# Minibinder substitutions against RsmD

The target is bacterial 16S rRNA (guanine(966)-N(2))-methyltransferase RsmD.

Target sequence: MRIVAGEFRGRRLHSPRGLRIRPTTDRVREAVFNIIAAEVPGATVLDLFAGTGALGLEAISRGADRAVFVDRDATAVRLLHTNISLCGAEGRARVIHSSAEHALSKLEAERIVFELIFMDPPYGKGDLEKLLPQLHKVARNFATAVAEHHVKEILPSACGPWLRIKERVYGDTAVSFYLNSPVFENPEDMMSEQ

Starting minibinder: MKKIETLEDVLEWVLEVAEEIEGLSEEEFLEHLKKWVDEAEEIRKKFPDLGNYLKDRFKDLKEAPDDGIQSYKVIVKLLVSVKEYVLKELQ

The predicted pose of the binder on its target:
Amino acid sequence: MRIVAGEFRGRRLHSPRGLRIRPTTDRVREAVFNIIAAEVPGATVLDLFAGTGALGLEAISRGADRAVFVDRDATAVRLLHTNISLCGAEGRARVIHSSAEHALSKLEAERIVFELIFMDPPYGKGDLEKLLPQLHKVARNFATAVAEHHVKEILPSACGPWLRIKERVYGDTAVSFYLNSPVFENPEDMMSEQ
Amino acid sequence: MKKIETLEDVLEWVLEVAEEIEGLSEEEFLEHLKKWVDEAEEIRKKFPDLGNYLKDRFKDLKEAPDDGIQSYKVIVKLLVSVKEYVLKELQ
């Protein structure tokens, strides 16, 4: 696994259990960052299923101001700290060892908001469907949320203020891009509520 | 198509476009964008104080690229800015 562009270009990230980044995975990350290139400079980034930290570290490498990395797995958190250190990004990185849901509650309570949010959970566990309704709580107006999922997992075209504005397919991987639209100020206006 | 004569009509236009955006594919959005650009230009001309106050937003929409993310952000930013302007003026 390797940072593709920017300040950390060419830095090799450690991967657990031989799950090193294959060319297709690096290819998907490169394609995503080409699509969101205008969103990255100066952004505060959230990487909700950080794993190796490749998404958040790529963002910092390409000019994001800082990133918060969330992972519930202790092995992943140790790996995150290693990879952040390999990039010299300690001053721009924060690691939260918790579930994504608990991290969102914590970040909301801290009143921290993000311009760019990545969600790359394990496939087929329903994490995206649970998190999408909650993301606005930590999202800046016009924030971009990037959801990586299996092509068989159907995500909604809208969820509260989140409008899916693009979807791309790379083999069995789909990437959905959502925009936080403040024109829909109240998520309840998007859902039937009695 | 619908007559825009008052700031209340402009607010209704904002809400209608926002509703139309929801549920469109990227391809459908880009097709509708041409109509919305024309409608926004008519609003800009008819309400010169609004148009001057938000001139950069209107210019950005007129020059919107054929890129889904950027075009979505451009029109949504205009819609929000127009909504905010109109609501303030109607106080």

Every structure and binding outcome here is a computational prediction, and none comes from an assay.

## Step 1: A18L

Binder A18, in helix 1, rests against target V183 and F184. Predicted binding for A18L shows a loss relative to the incumbent, the starting design, which stays. The variant has no reliably modelled pose, so contacts cannot explain the loss. Leucine may be too large for a space that accommodates a methyl group.

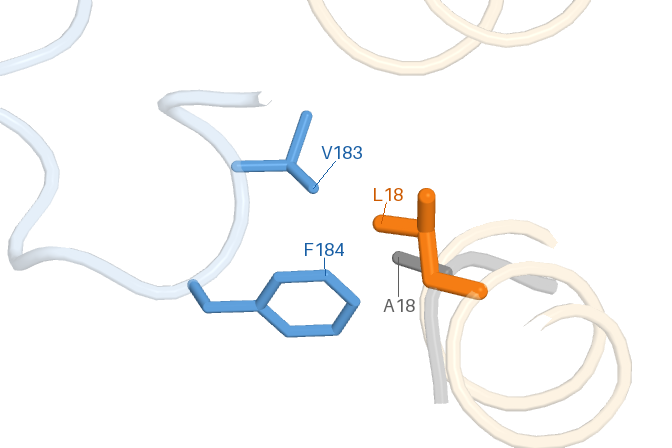
A18L beside target V183 and F184, with the old side chain gray, the new one orange and target residues blue. In every panel, a dashed line is a polar contact in that particular model; the description keeps to bonds found in a majority of the models.

## Step 2: K73N

Binder K73, in helix 4, touches target L179 and forms a salt bridge with target E39. With K73N in place, the binder is predicted to underperform the incumbent by a wide margin, and lysine stays. The variant's placement is uncertain. Asparagine is short and neutral, so it probably gives up both the charge pairing and the reach to L179.

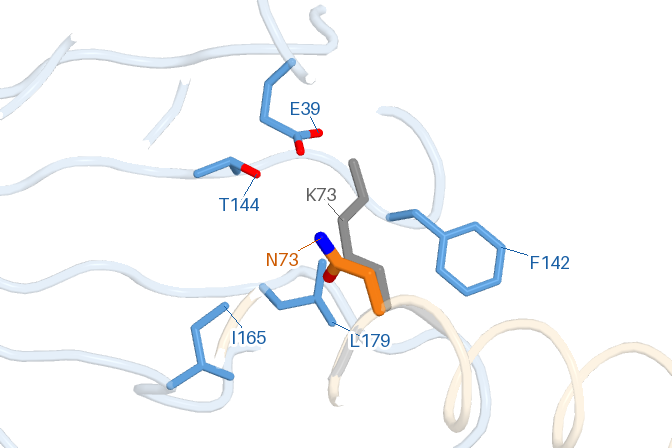
K73N laid onto the earlier pose, near target E39, I165 and L179.

## Step 3: Q70Y

Binder Q70, in helix 4, hydrogen-bonds to target E39. In the modelled complex, Q70Y is an affinity-reducing substitution and is set aside. No dependable pose emerges, but a rigid aromatic ring may be unable to position a hydrogen-bond donor as the flexible glutamine does.

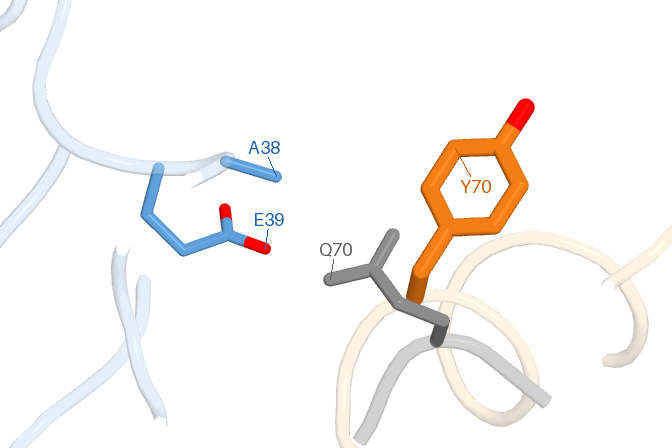
Q70Y beside target A38 and E39.

## Step 4: V80Y

Binder V80, in helix 4, sits against target F142, P182 and V183. Upon V80Y, the complex is predicted to form more readily, and this variant becomes the incumbent.

Tyrosine keeps those partners and also reaches target M190. Elsewhere, binder K83 gains a hydrogen bond to the backbone of target E185, while binder I69 loses contact with target K166. The larger side chain probably helps by covering more of this nonpolar patch.

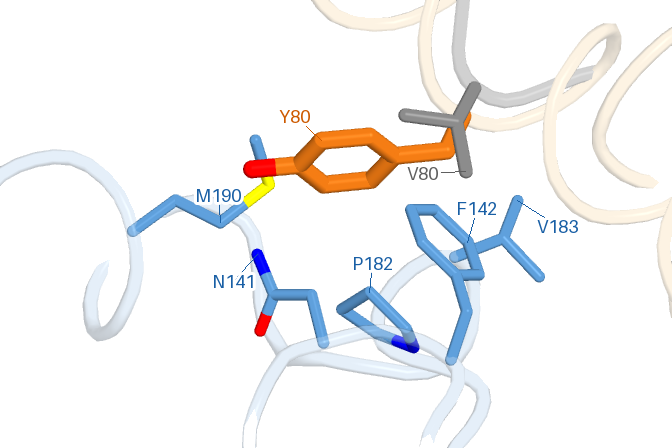
V80Y among target F142, P182, V183 and M190.

## Step 5: V76F

Binder V76, a turn earlier in helix 4, contacts target F142, L179 and S181. Once V76F is introduced, the binder is expected to hold the target more tightly, making V76F+V80Y the incumbent. Phenylalanine retains those contacts and adds target L163 and V183. Its ring seems to fill hydrophobic space that valine leaves open.

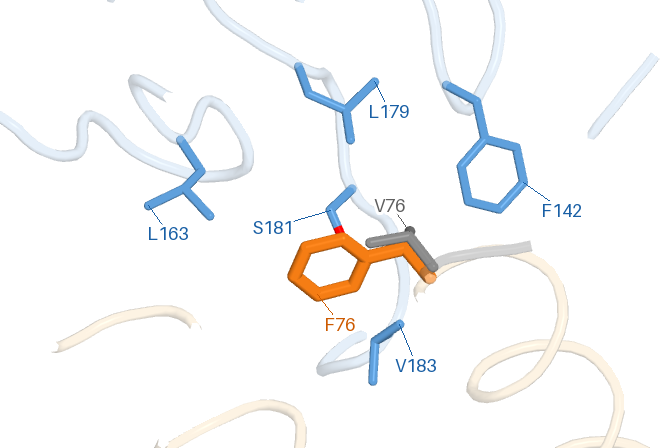
V76F among target F142, L163, L179, S181 and V183.

## Step 6: I69Q

Binder I69, in helix 4, nestles against target I35, I165 and F177. Computed binding for I69Q shows a large loss against the incumbent, so isoleucine stays. The variant cannot be placed with confidence. A likely cost is that a polar amide sheds water among hydrophobic side chains that offer no hydrogen bonds in return.

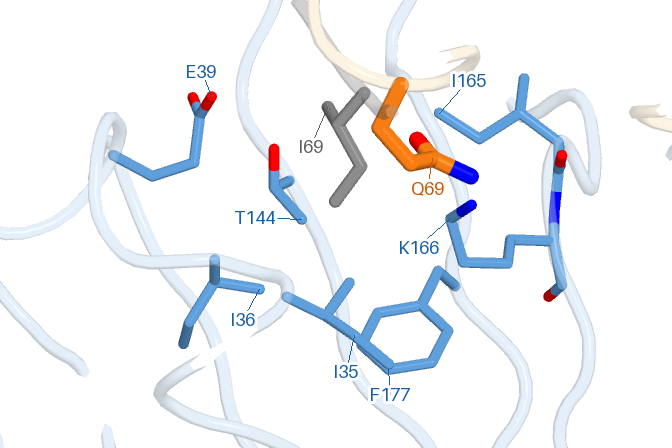
I69Q laid onto the earlier pose, near target I35, I165 and F177.

## Step 7: E26Q

Binder E26, in helix 2, lies against target K166 and forms salt bridges with both it and target R168. With E26Q in place, the modelled binder appears to underperform the incumbent, which stands.

Glutamine touches target I165 and K166 and hydrogen-bonds to the I165 backbone, but the salt bridges are gone, and binder K73 loses target L179. The new hydrogen bond apparently cannot make up for the missing negative charge beside this basic pair.

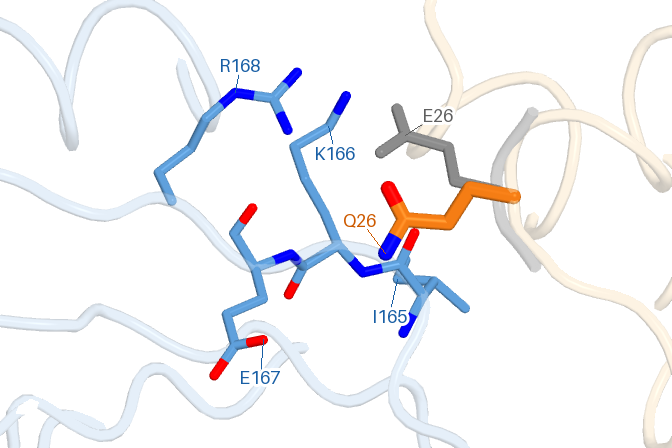
E26Q beside target I165, K166 and R168.

## Step 8: K83Y

Binder K83, in helix 4, hydrogen-bonds to the backbone of target V183 and E185. In the predicted complex, K83Y is roughly affinity-neutral, and the incumbent keeps its lysine.

Tyrosine preserves the E185 bond, loses the V183 bond and leans on target F184. Binder L11, V14 and F76 gain contacts with target P187, F184 and P182, respectively. Meanwhile, binder A18 loses target V183, and binder I69 loses target I35 and F177. These gains and losses plausibly cancel.

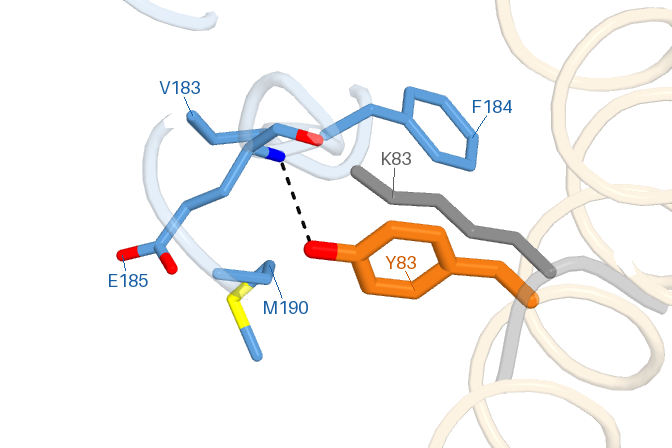
K83Y beside target V183, F184, E185 and M190.

## Step 9: E26W

Binder E26 pairs with target K166 and R168 in the incumbent. Upon E26W, the complex is predicted to form far less readily, and the substitution is dropped.

The binder shifts, and tryptophan settles against target I165 and L179. Binder V14 gains target F184, and binder Y72 gains target F142 and L179, but binder A18 leaves target V183 and binder I69 leaves target I35 and F177. Losing the salt bridges while accommodating a bulky ring probably outweighs the added packing.

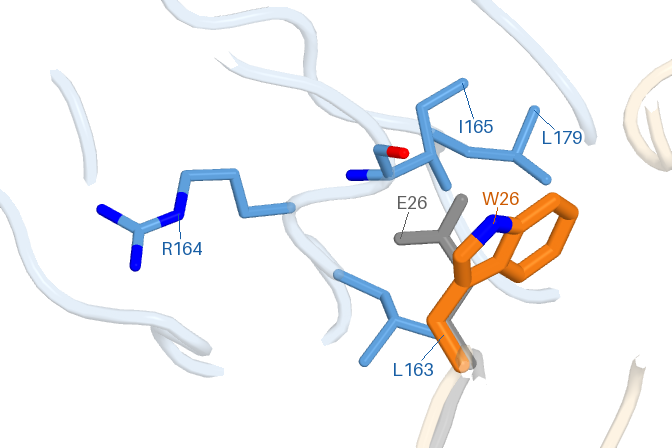
E26W near target L163, I165 and L179, with the earlier binder laid onto the new pose.

## Step 10: E26D

E26D shortens the binder glutamate that bridges to target K166 and R168, while keeping its charge. Once it is introduced, the binder is expected to hold the target more loosely, so the incumbent stays.

Aspartate keeps both salt bridges but no longer packs against K166. Binder Y72 gains a hydrogen bond to the backbone of target I165, and binder A18 loses target V183. Charge alone seems insufficient, with glutamate's extra methylene likely giving a better fit.

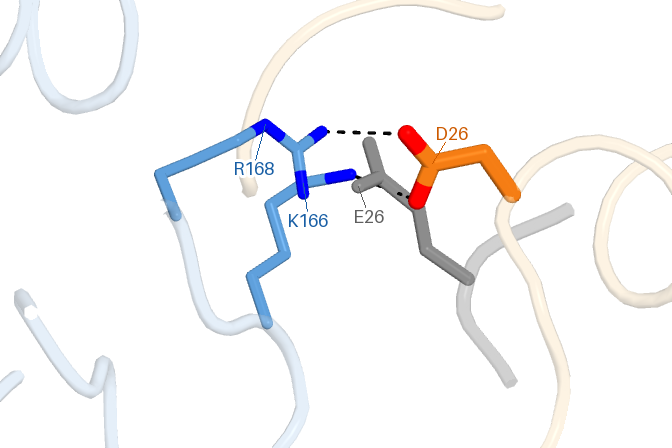
E26D near target K166 and R168, with the earlier binder laid onto the new pose.

## Step 11: I69R

I69R replaces the binder isoleucine that meets target I35, I165 and F177. Predicted binding shows a large loss relative to the incumbent, which is retained. There is no trustworthy pose to inspect. As with glutamine, a polar group probably suits this hydrophobic site poorly, and arginine adds both charge and length.

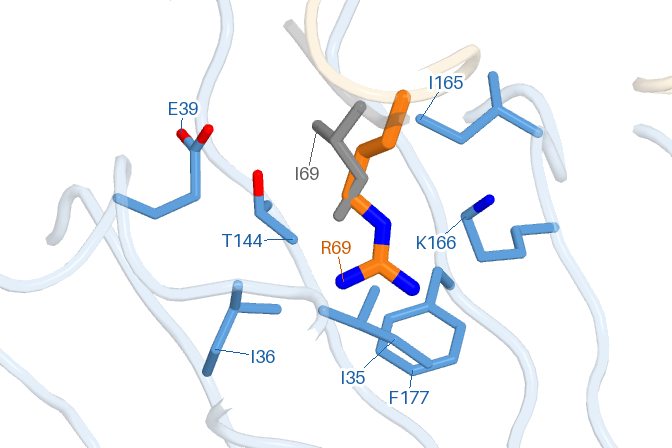
I69R laid onto the earlier pose, near target I35, I165 and F177.

## Step 12: E22K

Binder E22, in helix 1, touches target L163 in the incumbent. With E22K in place, the binder is predicted to outbind that design, and E22K+V76F+V80Y takes over.

Lysine contacts target A158, L163 and F184, and binder F76 also reaches F184. Binder I69 loses target F177, and binder K73 loses its packing against target E39 but keeps the salt bridge. K22 forms no salt bridge, so the benefit may come from its long aliphatic stem lying along nonpolar residues.

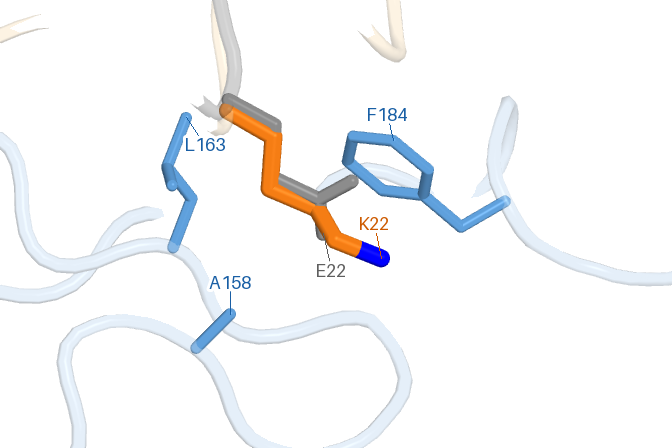
E22K beside target A158, L163 and F184.

## Step 13: E26L

Binder E26 still forms salt bridges with target K166 and R168. In the modelled complex, E26L is a strongly affinity-reducing substitution and is not kept. Leucine only grazes target I165, K166 and R168. Binder Y72 and L87 pick up target L163 and M190, respectively, but this apparently does little to offset the lost charge pairing.

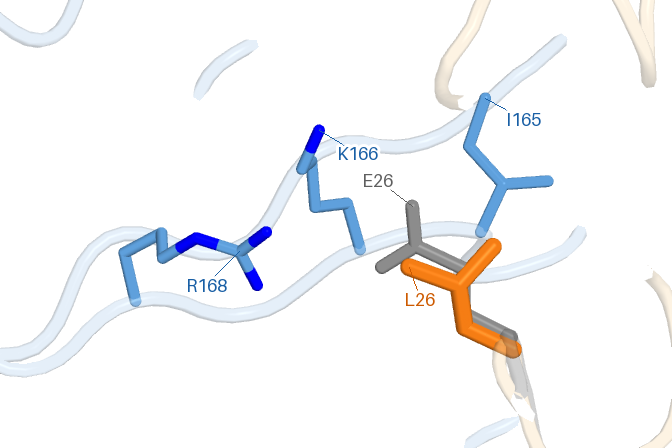
E26L beside target I165, K166 and R168.

## Step 14: L79A

Binder L79, in helix 4, makes only glancing contact with target V183. Upon L79A, the complex is predicted to form less readily, and leucine stays. Alanine is similarly marginal to V183, while binder K22 loses target A158. The direct contacts explain little, though leucine may support the binder's own helix packing.

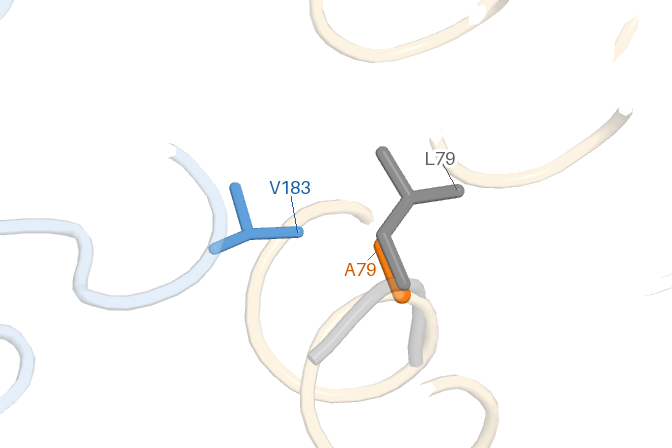
L79A beside target V183.

## Step 15: I21M

Binder I21, in helix 1, just brushes target L163. Once I21M is introduced, the binder is expected to hold the target more loosely, leaving the incumbent unchanged. Methionine reaches target F184 and binder I69 gains target E39, but binder F76 and Y80 both lose target V183. The new contacts may come at the expense of better aromatic packing.

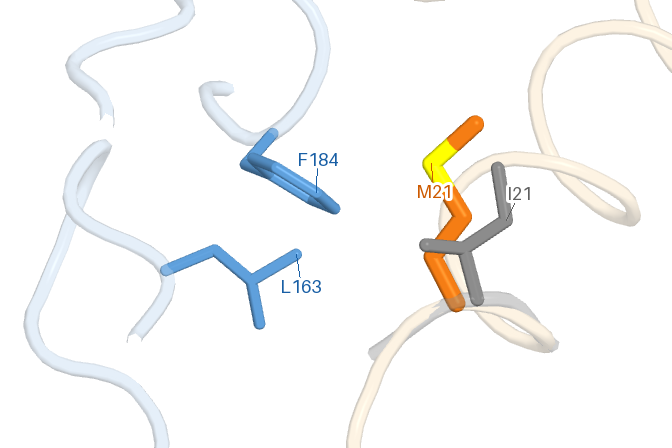
I21M beside target L163 and F184.

## E22K+V76F+V80Y

The best design overall carries E22K+V76F+V80Y. It is predicted to bind far better than the starting design, and its interface is modelled with confidence.

Final sequence: MKKIETLEDVLEWVLEVAEEIKGLSEEEFLEHLKKWVDEAEEIRKKFPDLGNYLKDRFKDLKEAPDDGIQSYKVIFKLLYSVKEYVLKELQ

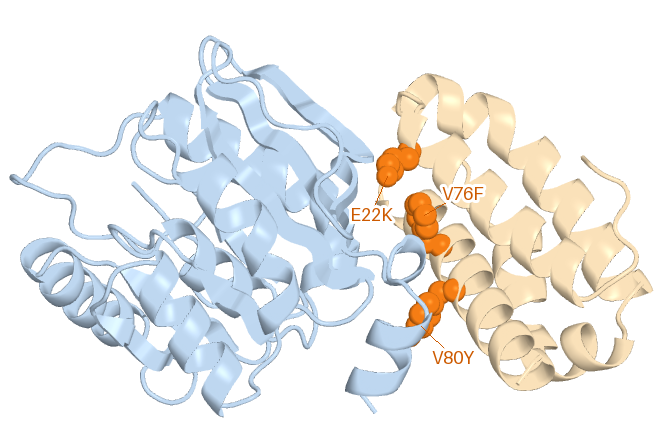
The whole complex, with the target pale blue, the binder pale orange and the side chains of E22K+V76F+V80Y as orange spheres.

## What this target wants from a binder

The predictions favor an interface carried mainly by binder helix 4. Aromatic side chains at binder positions 76 and 80 cover the nonpolar surface around target F142 and V183, extending to L163 and M190. Binder position 69 favors hydrophobic isoleucine against target I165, while binder Q70 and K73 supply a hydrogen bond and a salt bridge to target E39. Lysine and tyrosine fare about equally at binder position 83.

In helix 2, the predictions favor glutamate at position 26, with both the charge and the length to suit target K166 and R168. In helix 1, they favor a small alanine at 18 and lysine over glutamate at 22.

The substitutions most strongly disfavored are polar or charged residues at binder position 69, hydrophobic residues at 26 and a short, neutral asparagine at 73. The predictions also argue against added bulk at 18 or 70, and for keeping binder I21 and L79 even though they hardly meet the target.